Edits to a helical minibinder against the sulfurtransferase GlpE

The target is thiosulfate sulfurtransferase GlpE from Eubacteriales: MNGNWPLEITFENLDQMPPGLYLDIRDKASYLAGHHPRFMHAPLDQIGLWSKQLDRSRPIYLVCEHGDRAKAVALKLREQGYQAFSLIGGMYQYAMTFNPLYY

The starting design is a 92-residue minibinder: DDDEEAPEVLEALLKRYAEVTEVAVRRLERVPDDPEKRERVLKFLRVFRKRTGERFAAYLAEVGDEEDREHYQEEMRKRNAKMDEVIERGEQ

Here is the predicted structure of the unmutated complex.
Amino acid sequence: MNGNWPLEITFENLDQMPPGLYLDIRDKASYLAGHHPRFMHAPLDQIGLWSKQLDRSRPIYLVCEHGDRAKAVALKLREQGYQAFSLIGGMYQYAMTFNPLYY
Amino acid sequence: DDDEEAPEVLEALLKRYAEVTEVAVRRLERVPDDPEKRERVLKFLRVFRKRTGERFAAYLAEVGDEEDREHYQEEMRKRNAKMDEVIERGEQ
Repeated sequence: MNGNWPLEITFENLDQMPPGLYLDIRDKASYLAGHHPRFMHAPLDQIGLWSKQLDRSRPIYLVCEHGDRAKAVALKLREQGYQAFSLIGGMYQYAMTFNPLYY
Repeated sequence: DDDEEAPEVLEALLKRYAEVTEVAVRRLERVPDDPEKRERVLKFLRVFRKRTGERFAAYLAEVGDEEDREHYQEEMRKRNAKMDEVIERGEQ
């Protein structure tokens, strides 16, 4: 399921991973204030709705602001049989490491 | 509708700005005698300041209440002043 990749991955490693579903779990205001265009908005407070429509056959990449919440969500989804991963450091780390265009 | 969302986005931008500025101070203190790493941090801060200012202005234009607009302008002025100080100090 999650093969050779750990629960938490870097944005650098993301391009080496299979294509999948890319979800930004921040609240609407944070998402509108700046977000990565590859990531669809899936706010955490609606996880009960959107998680039921997820596909176990594809990886799911989760991002939040700083990484901690996405890690917790990824763990929960793995307990339910999904191929879930979280991005280390969140959108903040992406901006500081690569560029601030989406932050 | 749009009016209700604008204040929330402005607050998110202000919070994000303050956090980036605080971390920038710490990053510039931890950068060793390495001009390339220092310049990379400064380039990031300049782009962030410009982009955040543009996004802030766009959402501020949708705030109808004059007292609210003045509040957000003052908060942003404070953020810009602190960021400008950090960038100026880092360039020296």

The site on the target includes a helical stretch bearing Lys28, Ala29, Ser30, Leu32 and Ala33, polar loop residues Arg26, Glu65 and His66, and a largely hydrophobic patch of Tyr92, Ala95, Met96, Pro100, Leu101 and Tyr103. The binder meets it with its first two helices. Every structure and binding effect described here is computed, and none is measured. Each step edits the working design, meaning the best so far.

1. V23G/R27Q changes the binder's first helix, where Val23 rests on target Tyr92 and Arg27 on target Met96. The edits are predicted to enhance affinity, and both enter the working design. Gly23 and Gln27 only graze those partners, so the contacts do not explain the gain.

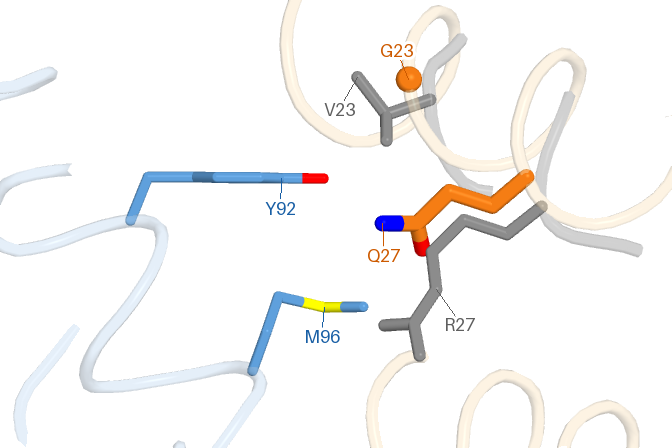
V23G and R27Q beside target Tyr92 and Met96, with old side chains gray, new ones orange and target residues blue. Here and below, any dashes link polar atoms that lie close in one sampled model; some don't hold up in repeat predictions, and the text doesn't count them.

2. A12G/V20A trims binder Ala12, which lies against target Ala29, and Val20, which began against target Tyr92. Introduced together, the edits severely compromise predicted affinity. Both new residues barely reach the target, and its Lys28 pairs with binder Glu8 instead of Glu5. Lost nonpolar packing is a likely cause, and glycine may also loosen the helix.

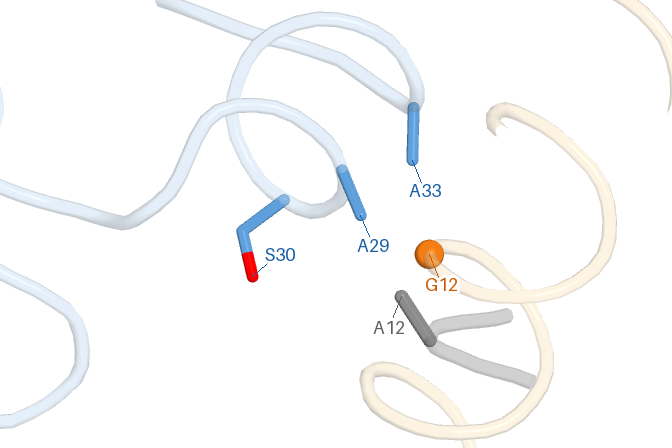
A12G with target Ala29, Ser30 and Ala33.

3. R16H replaces binder Arg16, which forms a salt bridge with target Glu65, hydrogen-bonds to the Ser30 and Ala33 backbone, and packs on Ala33 and Tyr103, close to the like-charged Arg26. The computed verdict is greatly reduced binding. No reliable placement emerges for the binder. Histidine, shorter and mostly uncharged, may be unable to replace that network in this design.

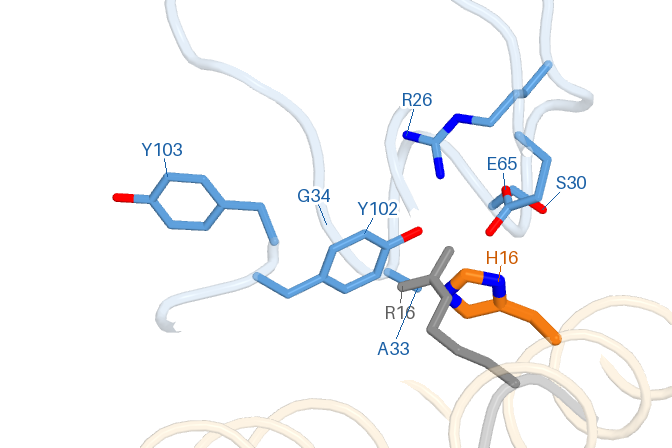
R16H with target Arg26, Ser30, Ala33, Glu65 and Tyr103.

4. V9L/R51M alters binder Val9, nestled against target Ala29, Leu32 and Ala33, and Arg51, which leans on target Leu101 from the second helix. By the model's reckoning, the variant binds far more weakly than the working design. Its position on the target is uncertain. Leucine may crowd a snug fit, or methionine may lack a useful polar tip.

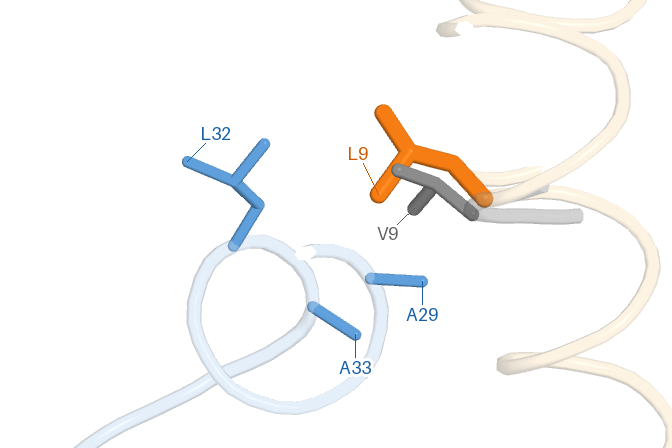
V9L with target Ala29, Leu32 and Ala33.

5. E5K/V9D changes binder Glu5, salt-bridged to target Lys28, and Val9 on its nonpolar patch. Think of the pair as a large predicted downgrade. Again the complex has no dependable arrangement. Lysine would face a like charge and aspartate would sit among hydrocarbon side chains, so either could be responsible.

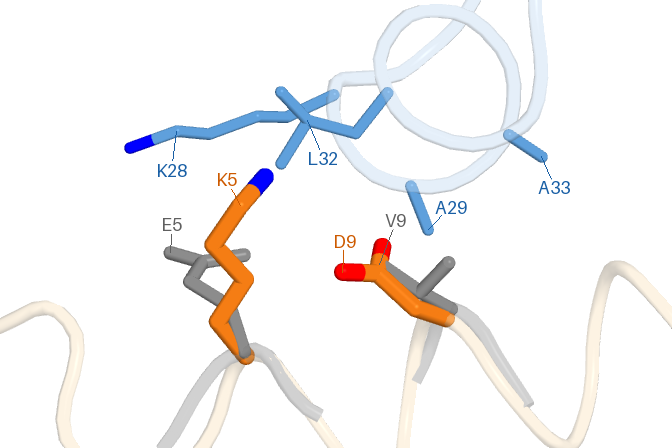
V9D and E5K, laid onto the earlier design's pose, with target Lys28, Ala29, Leu32 and Ala33.

6. R16N shortens the binder arginine that links target Glu65 to the Ser30 and Ala33 backbone. It yields a binder expected to grip less firmly than the working design. Asn16 retains only packing on target Tyr103, and the missing polar links probably account for the decline.

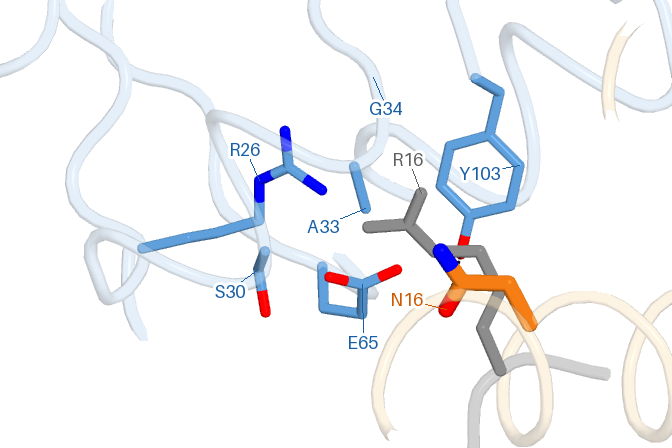
R16N with target Ser30, Ala33, Glu65 and Tyr103.

7. A12V enlarges binder Ala12, whose partner is target Ala29. The edit is predicted to enhance affinity and joins the working design. Val12 covers Ser30 and Ala33 as well, while binder Arg16 gives up its packing on Ala33. These small target residues apparently leave a space that valine fills better than alanine.

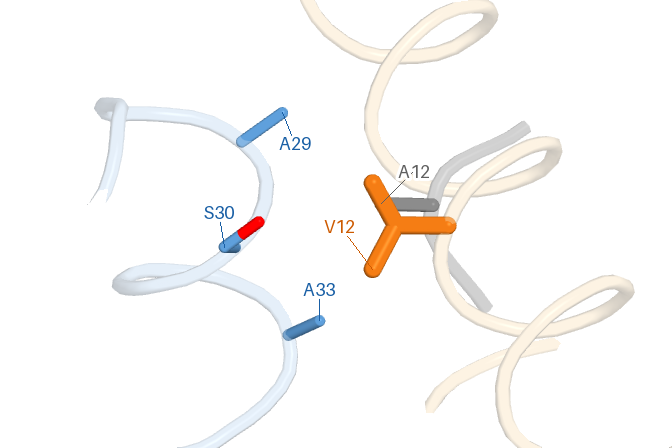
A12V with target Ala29, Ser30 and Ala33.

8. R16H/F44M changes binder Arg16, the partner of target Glu65, and Phe44, which covers target Ala95, Met96 and Pro100 from the second helix. With both introduced, modelled affinity is badly compromised. His16 hydrogen-bonds to Glu65 but loses the backbone links, Met44 moves to target Phe98, and binder Val47 leaves Pro100. Disturbing both helices' contacts may explain the loss.

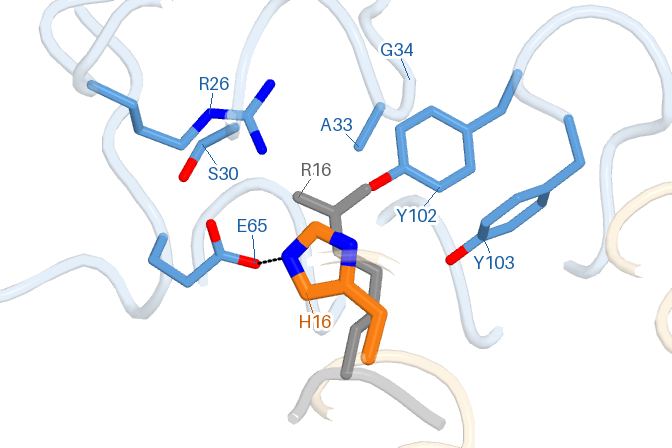
R16H with target Ser30, Ala33, Glu65 and Tyr103.

9. V47A/R55D edits binder Val47, which sits on target Pro100, and Arg55, which hydrogen-bonds to the backbone of target Ala33, Leu101 and Tyr103. The predicted verdict is sharply reduced binding. The binder shifts, Ala47 has no lasting contact, and Asp55 just brushes Ala33. Aspartate cannot donate hydrogen bonds to backbone carbonyls, which may matter alongside the lost packing.

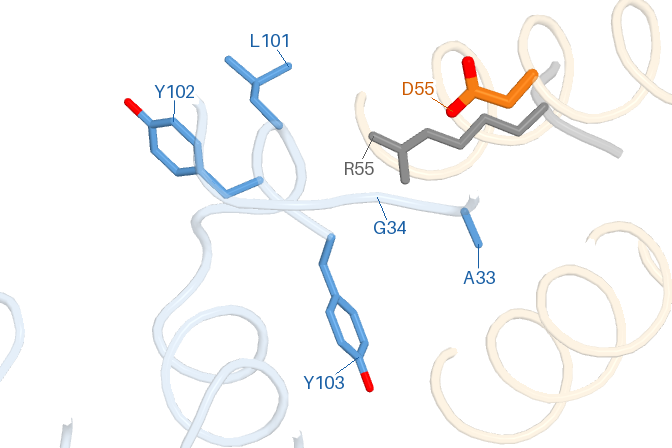
R55D with target Ala33, Leu101 and Tyr103.

10. E5W/F44M replaces binder Glu5, paired with target Lys28, and Phe44, over target Ala95, Met96 and Pro100. By the model's reckoning this is a stronger binder, and it becomes the working design. Trp5 spreads over Lys28, Ala29 and Leu32, binder Asp2 takes over the salt bridge, and Met44 holds Met96 and Pro100. Broader nonpolar coverage without sacrificing the charge pair is a plausible reason, though neither edit is tested alone.

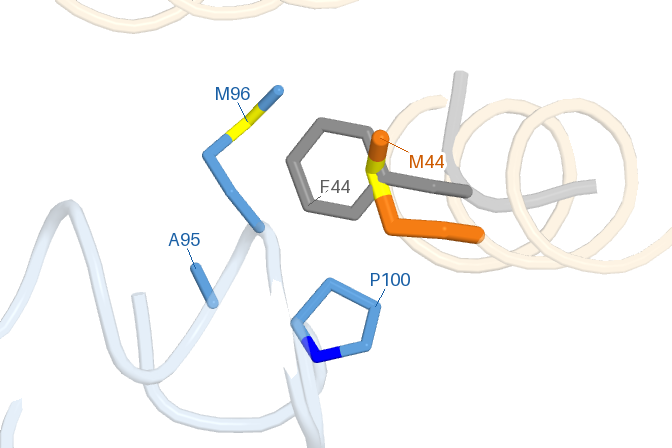
F44M with target Ala95, Met96 and Pro100.

11. V20M/M76I changes binder Val20, now against target Met96 and Tyr103, and Met76, a third-helix residue without steady target contact. Think of the pair as neutral for predicted binding; it is not kept. Met20 additionally reaches target Tyr92 and Ala95, while Ile76 stays out of the interface. More contact brings no evident benefit.

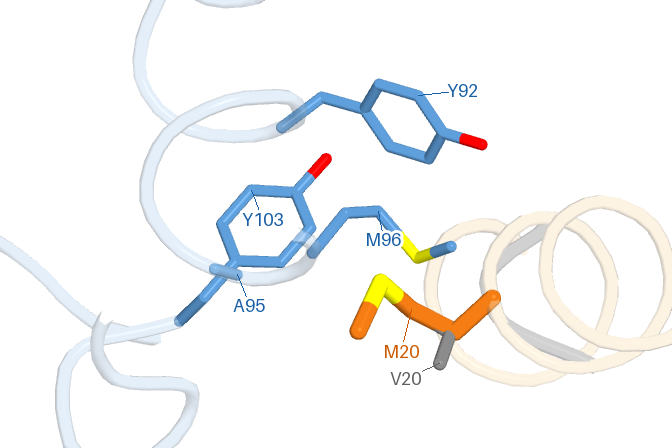
V20M with target Tyr92, Ala95, Met96 and Tyr103.

12. V20M/R77K repeats the edit over target Met96 and Tyr103 and changes binder Arg77, outside the interface. This yields a binder expected to grip about as firmly as the working design, which stands. Met20 makes the same contacts as before, binder Gln27 settles on Met96, and Lys77 remains uninvolved. Perhaps the cost of ordering a flexible methionine offsets its extra packing.

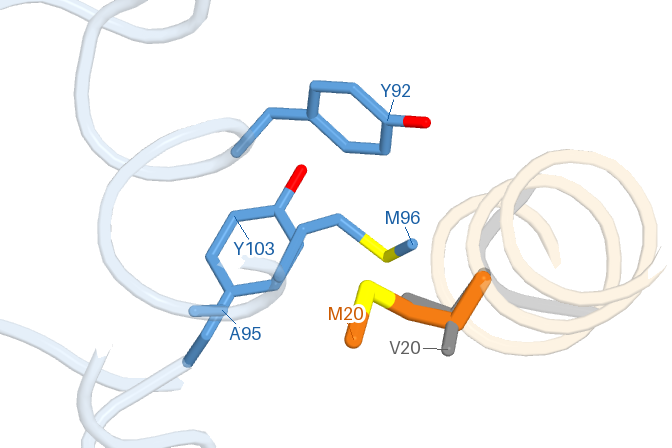
V20M against target Tyr92, Ala95, Met96 and Tyr103.

13. K50A/E88A removes charges from the binder's second and third helices, neither in lasting contact with the target. The pair is predicted to be affinity-neutral and is set aside. The alanines make no steady contact either. Binder Glu19 loses a hydrogen bond to target Tyr103, seemingly at little cost.

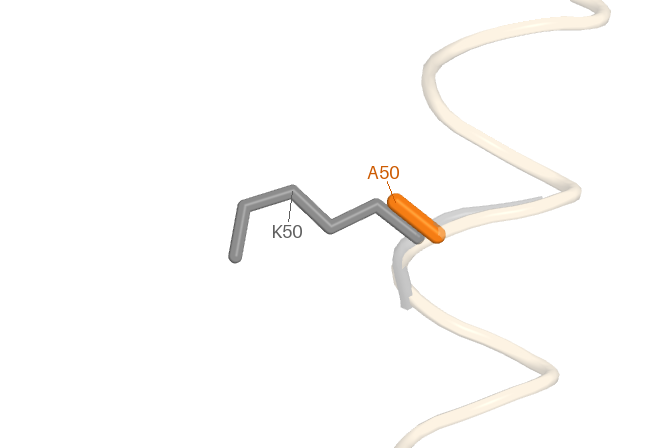
K50A, with no target residue near enough to draw.

14. R51K replaces binder Arg51, which packs on target Leu101 and hydrogen-bonds to its backbone. With lysine introduced, predicted affinity is roughly conserved, and arginine stays. Lys51 keeps the packing without the hydrogen bond, and binder Phe48 leaves target Tyr103. Neither lost contact appears essential.

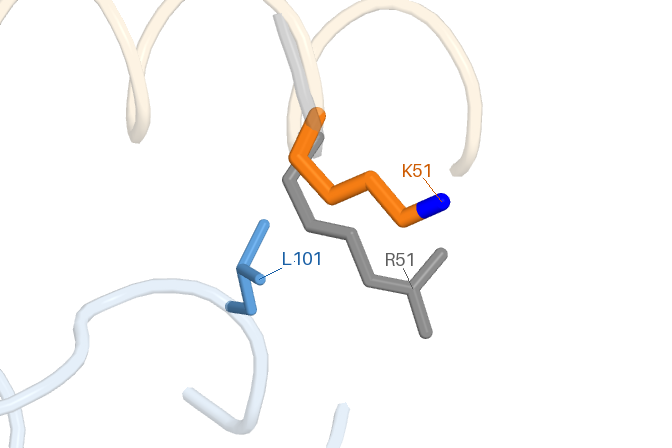
R51K with target Leu101.

15. D3E/R55K alters binder Asp3, which has no steady partner, and Arg55, now packed on target Ala33 and bonded to its backbone. The computed verdict is essentially unchanged binding, so neither edit is retained. Glu3 remains free, while Lys55 hydrogen-bonds to the Ala33 and Tyr103 backbone. Another long, positive donor seems able to serve here.

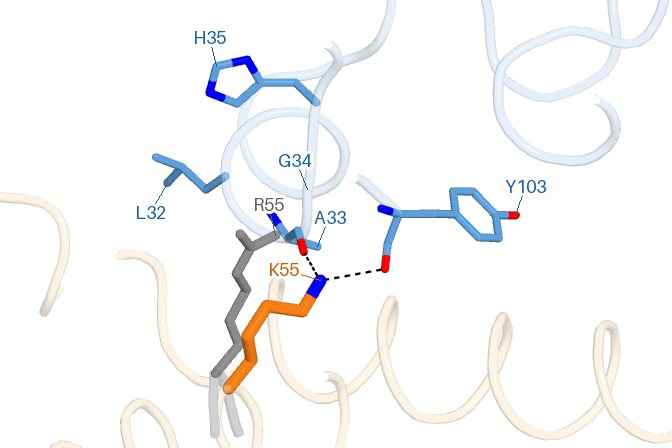
R55K with target Ala33, Gly34 and Tyr103.

16. R16H/R26A changes binder Arg16, engaged with target Ser30, Glu65 and Tyr103, and the binder's own Arg26, which skims target Tyr92. By the model's reckoning the variant binds about as well as the working design, which is retained. His16 hydrogen-bonds to Glu65 and packs on it and Tyr103, while Ala26 has no steady contact. The contrast with steps 3 and 8 suggests that context matters, but whether R26A or the edits adopted earlier make histidine tolerable is unresolved.

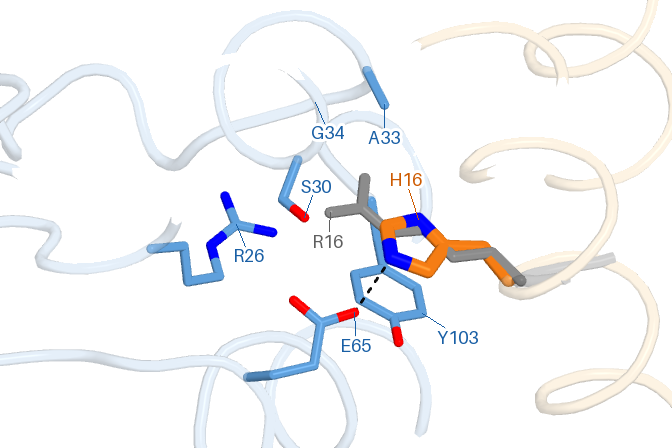
R16H with target Arg26, Ser30, Glu65 and Tyr103.

17. K15R/D68A edits the binder's first and third helices at positions lacking stable target contact. Think of it as a neutral change in predicted binding, and it is not carried forward. Arg15 and Ala68 also stay clear of the target, which probably explains the indifference.

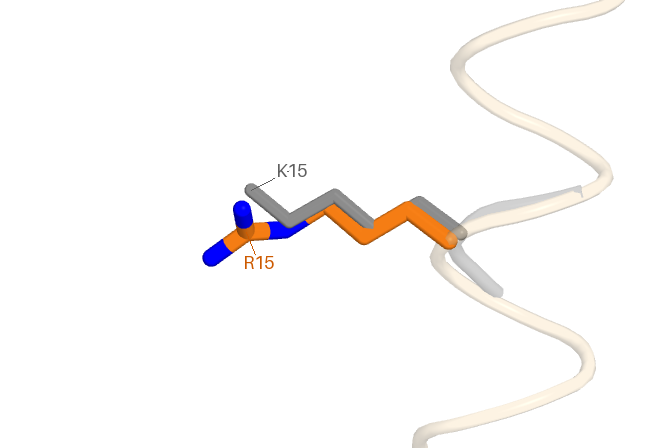
K15R, with no target residue near enough to draw.

18. V47F/R55Q replaces binder Val47, on target Pro100, and Arg55, on target Ala33. It yields a binder predicted to grip less firmly, and is dropped. Phe47 extends to Leu101, and Gln55 keeps the backbone hydrogen bond to Ala33 but not the packing. Binder Asp2 also loses its salt bridge to target Lys28. Extra bulk at 47 or lost charge at 55 could be responsible.

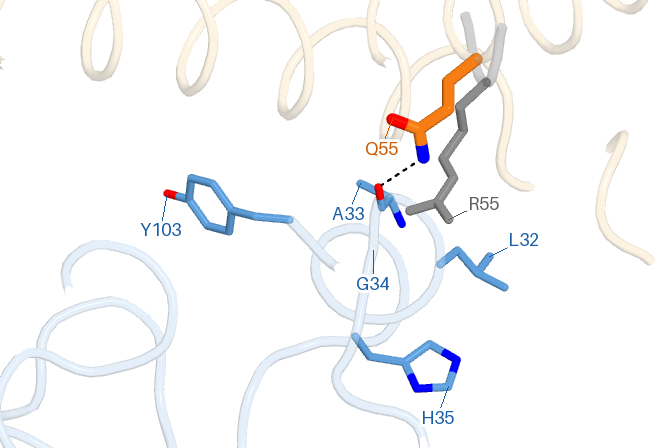
R55Q with target Ala33, Gly34 and Tyr103.

The best design overall comes from step 10 and carries E5W/A12V/V23G/R27Q/F44M. It is predicted to bind far better than the start, with a confidently modelled interface.

Its sequence is: DDDEWAPEVLEVLLKRYAEVTEGAVRQLERVPDDPEKRERVLKMLRVFRKRTGERFAAYLAEVGDEEDREHYQEEMRKRNAKMDEVIERGEQ

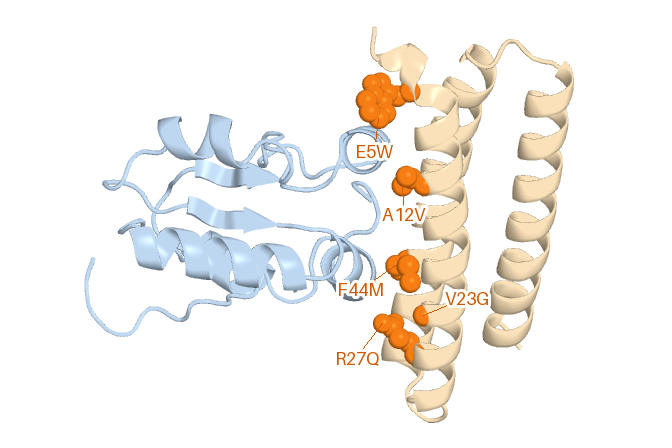
The final complex, with the target pale blue, the binder pale orange and side chains that differ from the start as orange spheres.

Against this target, the predictions favor nonpolar coverage of the Lys28 to Ala33 stretch by binder Trp5, Val9, Val12 and Leu13, with Asp2 supplying an acid for Lys28. Valine at 12 is the one gain traced to a single edit. At binder position 16, arginine is the most dependable choice, reaching target Glu65 and the Ser30 backbone, while neighboring Glu19 hydrogen-bonds to target His66. Asparagine at 16 lowers predicted binding, and histidine is tolerated in only one setting.

On the patch around target Met96, Pro100 and Tyr103, the predictions favor hydrophobic binder residues: valine or methionine at 20, with Met44, Val47 and Phe48. Binder positions 51 and 55 suit long, positive side chains, arginine or lysine, along the target's Leu101 and Ala33. Edits away from the interface show no predicted benefit. Leucine or aspartate at 9, lysine at 5, trimming at 12 and 20, resizing Val47, methionine at 51 and removing the positive charge at 55 are best avoided, although each appears only within a pair of edits predicted to weaken binding.